Sequence variants of a minibinder against an antibiotic biosynthesis monooxygenase

The target is an antibiotic biosynthesis monooxygenase from Actinomycetes.

Target sequence: MILVVFRSRFSEQYDHEYETTEDYLAKKVRAVYGDDLVQVKNYETEDGERLALVWWRDPETLARWRADVEHHNAQQQGKEKWYAFYELTVAEVIRTSSTLEPEAYPAP

Starting binder sequence: MIHEQEVIMDGDKVLVREYKDKDGDPVVEFIYLDDDDEPDYDNGMALFYARNEDGKLVMYMIRRRR

The two are predicted to dock like this:
Amino acid sequence: MILVVFRSRFSEQYDHEYETTEDYLAKKVRAVYGDDLVQVKNYETEDGERLALVWWRDPETLARWRADVEHHNAQQQGKEKWYAFYELTVAEVIRTSSTLEPEAYPAP
Amino acid sequence: MIHEQEVIMDGDKVLVREYKDKDGDPVVEFIYLDDDDEPDYDNGMALFYARNEDGKLVMYMIRRRR
């Protein structure tokens, strides 16, 4: 399982075309790659930082999405126009755990 | 309830924790682990507050090196 962490801030050149492009790509990723798209969480601060957390089941499907021509072109447009700052980090999930109520796990 | 994931980011181990604090507010933490797999709290930390898709305020904590 792969976690993608995307942090960004908009530039002064940000415009409505970003919203149209982002909406289109959000629909495409779910329609074309959605079997391996485990979860998406989006957050935005009051001072304009955006955070996206995206979990992918299969690194090969993530690689296909990253190589997608329409996605790649939108990233180039973001780099050149829409973002003042962006940071994309790809992380490998090596362990997942959760703790329910302690009474659900009696000691041996 | 605490939901935790250990991940490898650029060759570093990072603990991603999701939970609610004592006031019921959602928290997301990114904590670098040291060579002994212990949380390294001595580095600087970036804190920001954001609203999720449900309109709830969420606190993010990202530990930064130096």
């Amino acid at each position: 399982m792969i976690l993608v962490v995307f942090r960004s801030r908009f530039s002064e050149q940000y415009d409505h075309e970003y919203e149209t492009t982002e909406d289109y790509l959000a629909k495409k990723v779910r329609a074309v790659y959605g079997d391996d798209l485990v979860q998406v969480k989006n957050y935005e601060t009051e001072d304009g930082e955006r955070l996206a957390l995206v979990w992918w089941r299969d690194p090969e499907t993530l690689a296909r999405w990253r190589a997608d021509v329409e996605h790649h072109n939108a990233q180039q447009q973001g780099k050149e126009k829409w973002y003042a700052f962006y940071e994309l980090t790809v992380a490998e999930v090596i362990r997942t755990s959760s703790t329910l109520e302690p009474e659900a796990y009696p000691a041996p | 309830m605490i939901h935790e994931q250990e991940v490898i980011m650029d060759g570093d181990k990072v603990l991603v924790r999701e939970y609610k604090d004592k006031d019921g507010d959602p928290v997301v933490e990114f904590i670098y682990l040291d060579d002994d797999d212990e949380p390294d709290y001595d580095n600087g930390m970036a804190l920001f507050y954001a609203r999720n898709e449900d309109g709830k305020l969420v606190m993010y904590m990202i530990r930064r090196r130096r």

All structures, and the effect of every substitution on binding, are inferred from computational predictions rather than measured.

The first mutant, I8->A with E18->Q, gives predicted affinity on a par with the starting binder, which remains the working design. In the binder's first strand, A8 keeps both the backbone hydrogen bond to target E92 and the contact with target I94. In the second strand, Q18 replaces a salt bridge to target K41 with a hydrogen bond, suggesting that a neutral polar partner can serve this lysine.

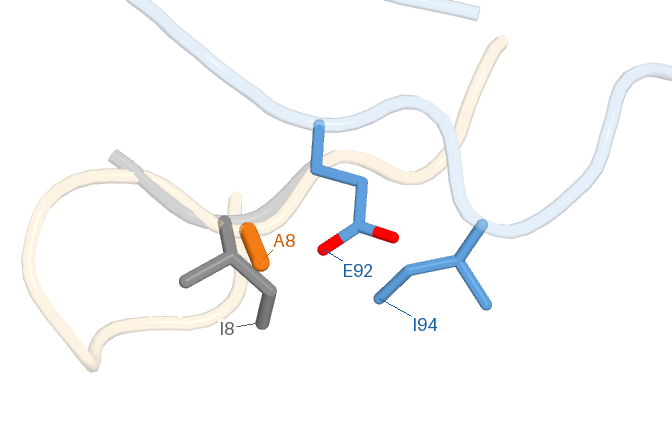
Binder I8->A beside target E92 and I94, with the old side chain in gray, the new one in orange and target residues in blue. Dashes in these pictures mark polar contacts in a single prediction; some don't hold up in repeat predictions, and the text doesn't count them.

Against the target, the form carrying E4->Q and M9->S is predicted to perform about as well as the working design, and is not retained. Binder Q4 keeps its backbone pairing with target S97 and adds a hydrogen bond to it. Binder M9 rests against target T89 and A91, which the smaller serine only grazes. The gain and loss may offset each other, although the binder also shifts position.

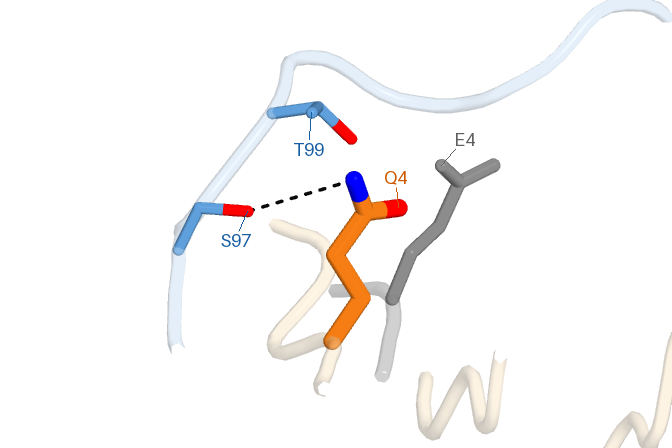
Binder E4->Q with target S97 and T99.

If V7->Y and N52->F are introduced, the working design is expected to remain the better binder. Binder V7 lies against target A91, E92 and V93, while N52, in the fourth strand, meets target Y43. The mutant cannot be placed reliably on the target. An aromatic ring may be too bulky at either site, but the two effects cannot be separated.

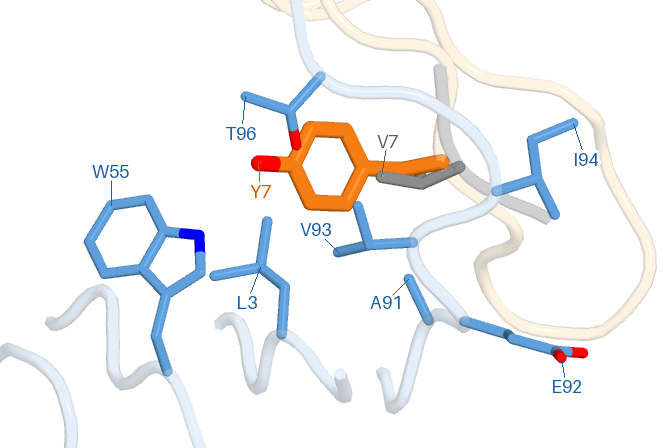
Binder V7->Y, superimposed on the earlier design's pose, among target L3, W55, A91 to I94 and T96.

Following I8->Q and E53->R, the target is predicted to be bound about equally well, and the working design is unchanged. Binder Q8 holds the backbone bond to target E92 but gives up target I94, which binder K13 now touches, perhaps in compensation. At binder loop position 53, only a marginal contact with target N42 is lost.

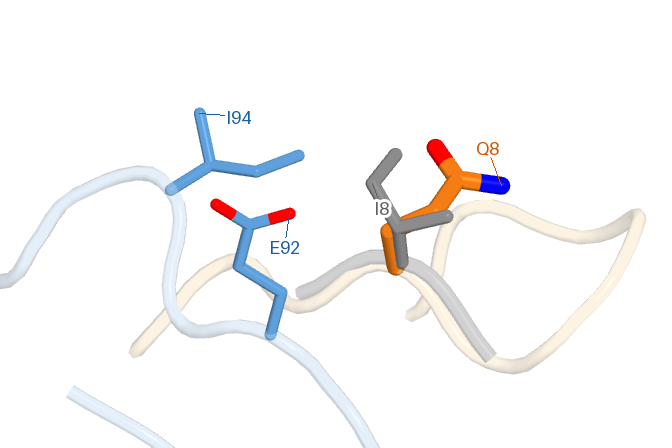
Binder I8->Q with target E92 and I94.

The mutant with I2->V and A46->V roughly keeps its predicted affinity and is not carried forward. Binder position 2 bonds to target T99 through the backbone, and valine, another beta-branched residue suited to strands, preserves this pairing. Neither residue at binder position 46 makes lasting contact with the target.

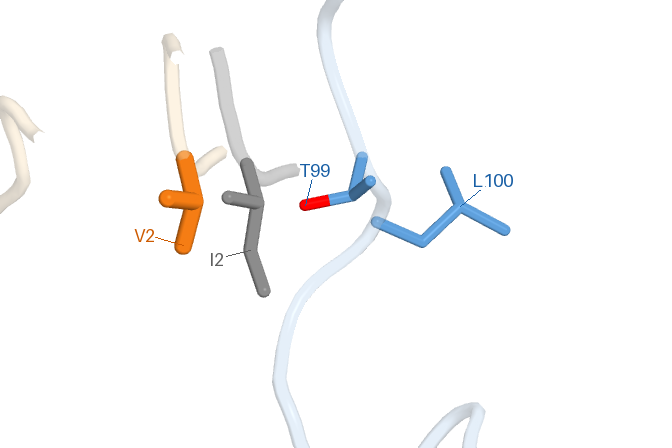
Binder I2->V with target T99 and L100.

With E6->V and I8->W, the modelled interaction with the target is disfavoured. Binder E6 pairs with the backbone of target I94 and R95 and forms a salt bridge to the latter, while binder I8 also leans on I94. The mutant's placement is uncertain. Because position 8 tolerates alanine and glutamine, the likely causes are the lost charge at position 6, the size of tryptophan, or both.

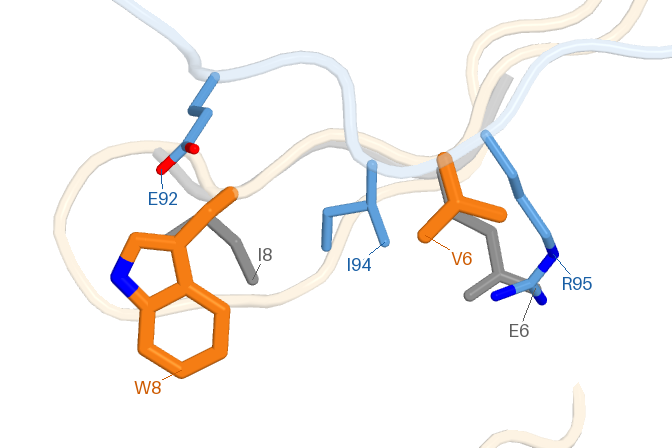
Binder E6->V and I8->W with target E92, I94 and R95.

Combining V7->K with Y60->I gives a loss of predicted affinity. No dependable binding geometry emerges. Lysine brings a long, charged chain to the site beside target A91 and V93, and isoleucine replaces a fifth-strand ring that contacts target L51. Both replacements of binder V7 are consistent with a preference for a compact nonpolar residue, although neither is tested alone.

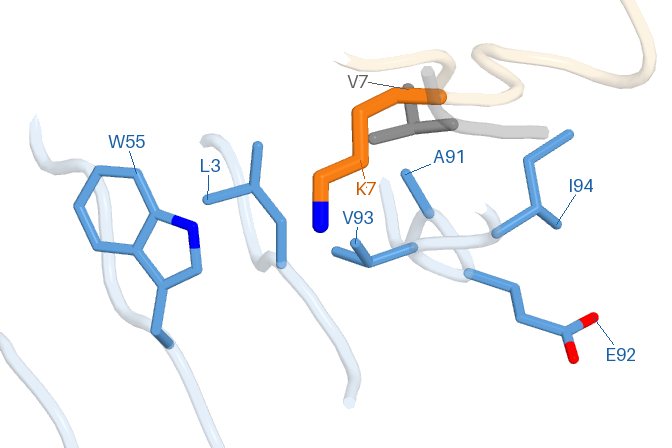
Binder V7->K, superimposed on the earlier design's pose, among target L3, W55 and A91 to I94.

The form carrying Q5->K and M59->I is predicted to perform worse than the working design. Binder Q5 hydrogen-bonds to target W55 and T96 and fits against both and V93, whereas binder M59 has no persistent contact. The mutant's own contacts are unresolved, but lysine cannot accept a hydrogen bond as the glutamine amide can, which may account for the loss.

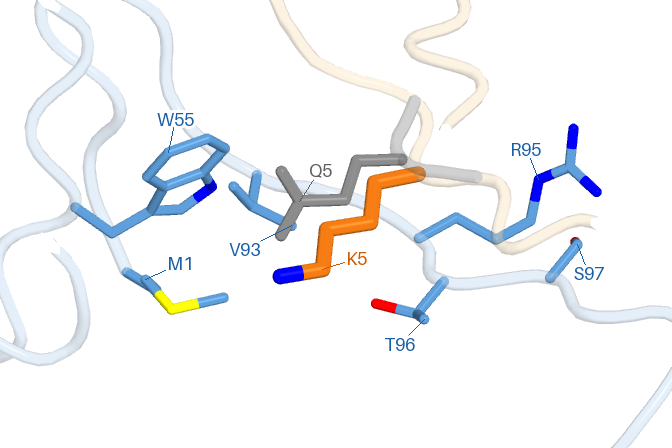
Binder Q5->K with target M1, W55, V93 and R95 to S97.

If Q5->E and R64->Q are made, the working design is again expected to be the better binder. Binder R64 has no stable partner on the target, and the mutant has no well-defined placement. Glutamate preserves the shape of binder Q5 but lacks its hydrogen-bond donor, and its charge may be costly to bury beside target W55 and V93.

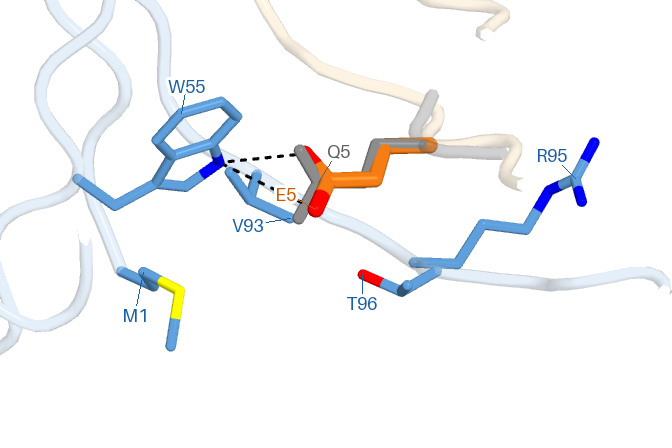
Binder Q5->E with target M1, W55, V93, R95 and T96.

Following E4->D and L47->M, the target is predicted to be bound better, and this mutant becomes the working design. Binder D4 retains the backbone bond to target S97. In the fourth strand, the flexible M47 reaches target R7, where leucine had no consistent contact. Binder Y49 also gains a hydrogen bond and packing with target E49, and binder L57 meets target T45. This broader contact may explain the gain, but neither substitution can be credited alone.

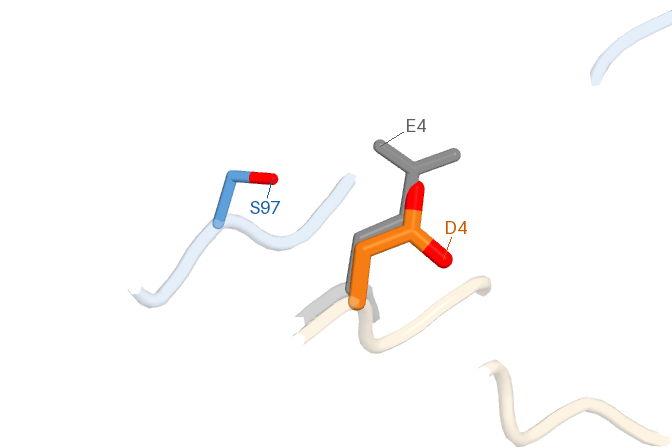
Binder E4->D with target S97.

The mutant with E6->Y and L57->R loses a great deal of predicted affinity. Tyrosine cannot form the salt bridge from binder E6 to target R95. Arginine puts a charge where binder L57 rests on target T45 and pairs with the backbone of target E46. No reliable complex is obtained, but a second loss on replacing E6 suggests that its carboxylate matters.

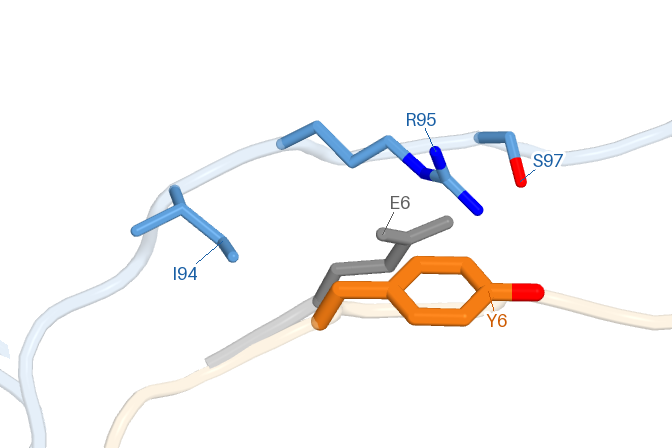
Binder E6->Y with target I94, R95 and S97.

With E29->M and L57->K, the computed interaction is disfavoured. Binder M29, in the third strand, gains contact with target P106. However, binder K57 only brushes target E46, losing leucine's backbone bond there and its contact with target T45, and binder Y49 disengages from target E49. These losses appear to outweigh the new contact.

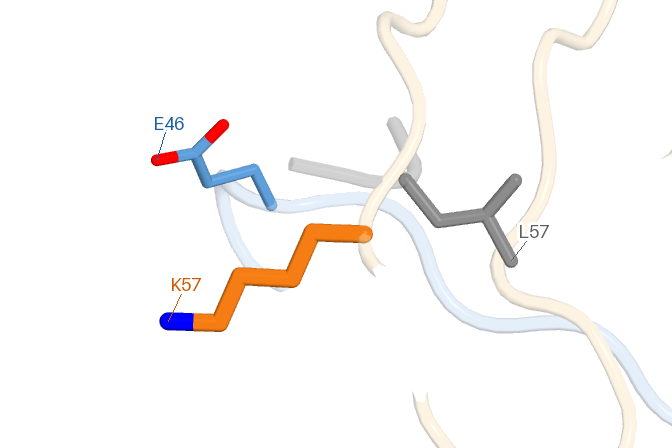
Binder L57->K near target E46, with the old binder superimposed on the new pose.

Pairing E29->M with R63->E gives a gain in predicted affinity, and both enter the working design. Binder M29 only skims target A107 and P108, and position 63 has no regular contact before or after, so direct contacts explain little. Elsewhere, binder M1 gains a backbone hydrogen bond to target Y105, and binder I2 and R17 settle against target P106. Closer engagement of the target's C-terminal loop is a plausible source of the gain.

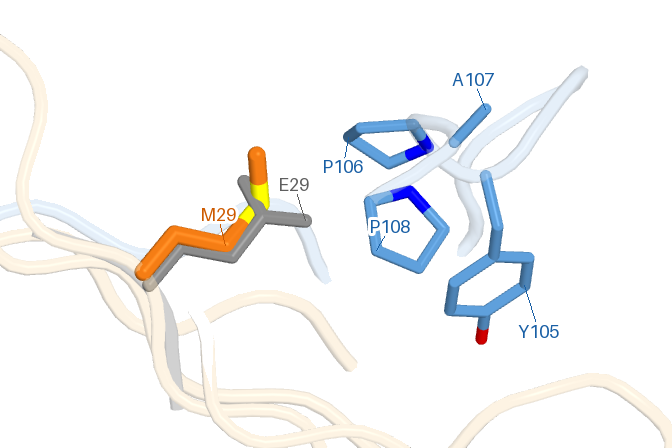
Binder E29->M with target Y105 to P108.

The form carrying Q5->L and E18->D is predicted to perform far worse than the working design. Binder L5 still touches target W55 and V93 but loses the hydrogen bonds to W55 and T96. The shorter D18 keeps the salt bridge to target K41 but loses the hydrogen bond that E18 now makes to target Y43. Binder R17 also leaves target P106, although binder E6 gains packing with target R95. Nonpolar contact alone seems insufficient at position 5, though D18 may share the blame.

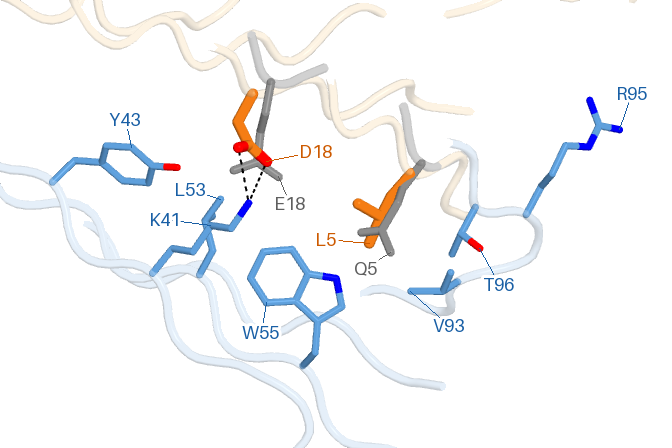
Binder Q5->L and E18->D with target residues including K41, Y43, W55, V93 and T96.

If I2->M and I8->T are introduced, the working design is expected to bind better than the mutant. Both positions keep their backbone bonds, but binder M2 loses isoleucine's contacts with target P102, Y105 and P106, and binder T8 loses target I94. Binder M1, R17 and A50 also lose contacts with the C-terminal loop. Strand pairing apparently needs the support of well-fitted side chains.

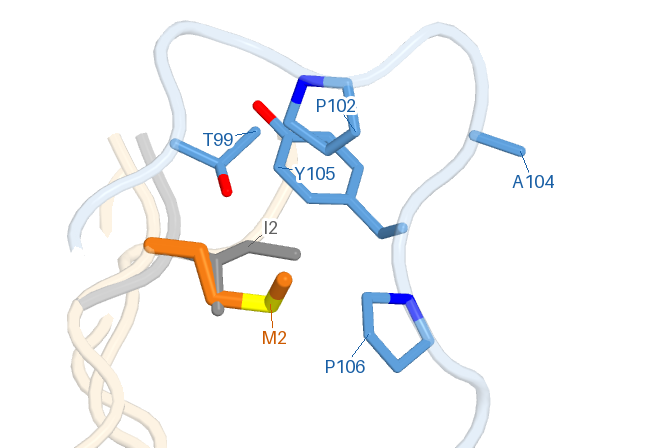
Binder I2->M with target T99, P102 and A104 to P106.

Following D4->E and A50->V, the target is predicted to be bound less well. The restored E4 keeps the backbone bond to target S97. Binder A50 by now sits against target P108, a contact that the larger valine fails to hold. Binder M1 loses its bond to target Y105, and binder I2 and Y19 part from target P106. Added packing between binder E6 and target R95 seemingly does not make up for the loosened loop.

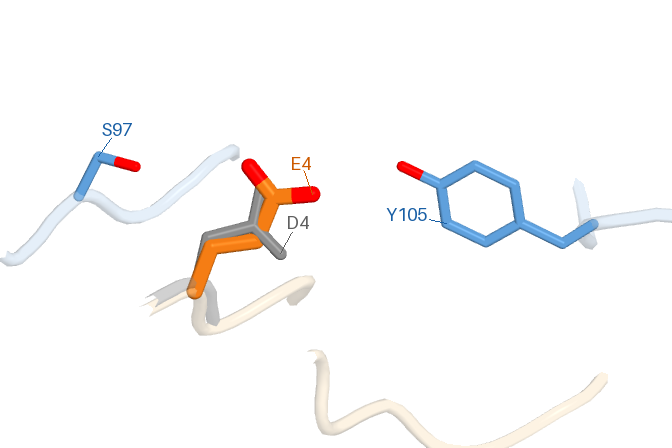
Binder D4->E with target S97 and Y105.

The mutant with F48->Y and Y49->F loses predicted affinity. With an added hydroxyl, binder residue 48 no longer holds target P108. Without one, binder residue 49 moves from target T45, E49 and L51 to Y43, E44 and T45. Binder M47 gains target L51, but binder M1, I2 and R17 lose contacts with target Y105 or P106, again pointing to release of the C-terminal loop as a likely cause.

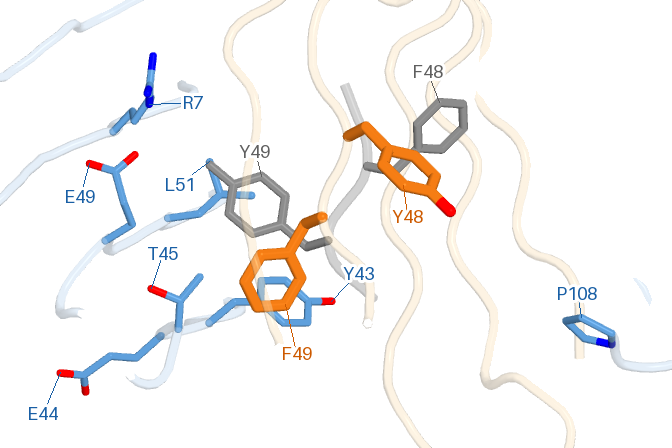
Binder Y49->F and F48->Y with target R7, Y43 to T45, E49, L51 and P108.

With D10->N and L57->K, the modelled interaction is strongly favoured, and both substitutions are kept. Local contacts do not explain this: binder loop residue 10 only grazes target T89 in either form, and K57 loses the backbone bond to target E46. Elsewhere, binder F30, M45 and A46 gain contacts with target L53, R7 and P108, respectively. Binder I2 leaves target P106, and binder E18 loses its packing with target K41 and its bond to target Y43. Since L57->K also occurs in a losing mutant, its effect may depend on the surrounding sequence, or N10 may drive the gain.

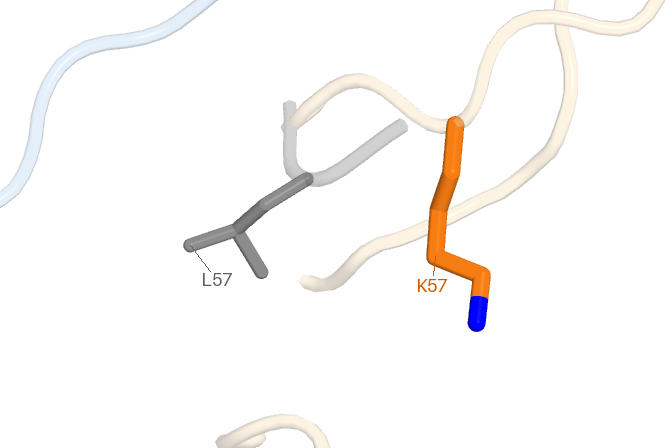
Binder L57->K, with the old binder superimposed on the new pose and no target residue near enough to draw.

This last mutant is the best design overall and is predicted to bind far better than the starting binder, with a confidently modelled interface. It carries E4->D, D10->N, E29->M, L47->M, L57->K and R63->E.

Final binder sequence: MIHDQEVIMNGDKVLVREYKDKDGDPVVMFIYLDDDDEPDYDNGMAMFYARNEDGKKVMYMIERRR

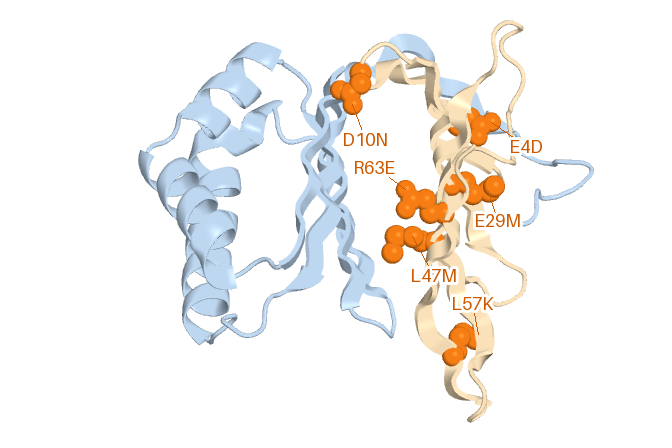
The final complex, with the target in pale blue, the binder in pale orange and side chains that differ from the start as orange spheres.

For this target, the predictions favour a binder whose first strand pairs with target E92 to T99 through the backbone of positions 2, 4, 6 and 8. Side-chain preferences are inferences, since all substitutions come in pairs. They point to isoleucine at 2 against target P102 and Y105, glutamine at 5 for hydrogen bonding to target W55, an acid at 6 for target R95, and a compact nonpolar residue at 7. Position 8 tolerates alanine or glutamine in the starting binder, where position 18 can meet target K41 with either glutamate or glutamine.

Beyond that strand, the predictions favour nonpolar cover for the target's sheet and C-terminal loop. In the final design, binder F30 meets target V5 and L53, and binder M47 and M59 meet target Y43. Binder Y19 holds target Y105 and P106, while binder M29, A46 and F48 gather around target P108. Binder E63 adds a salt bridge to target R7. The changes to avoid are charged or purely nonpolar residues at 5, loss of the acid at 6, large or charged residues at 7, and substitutions that release the target's C-terminal loop.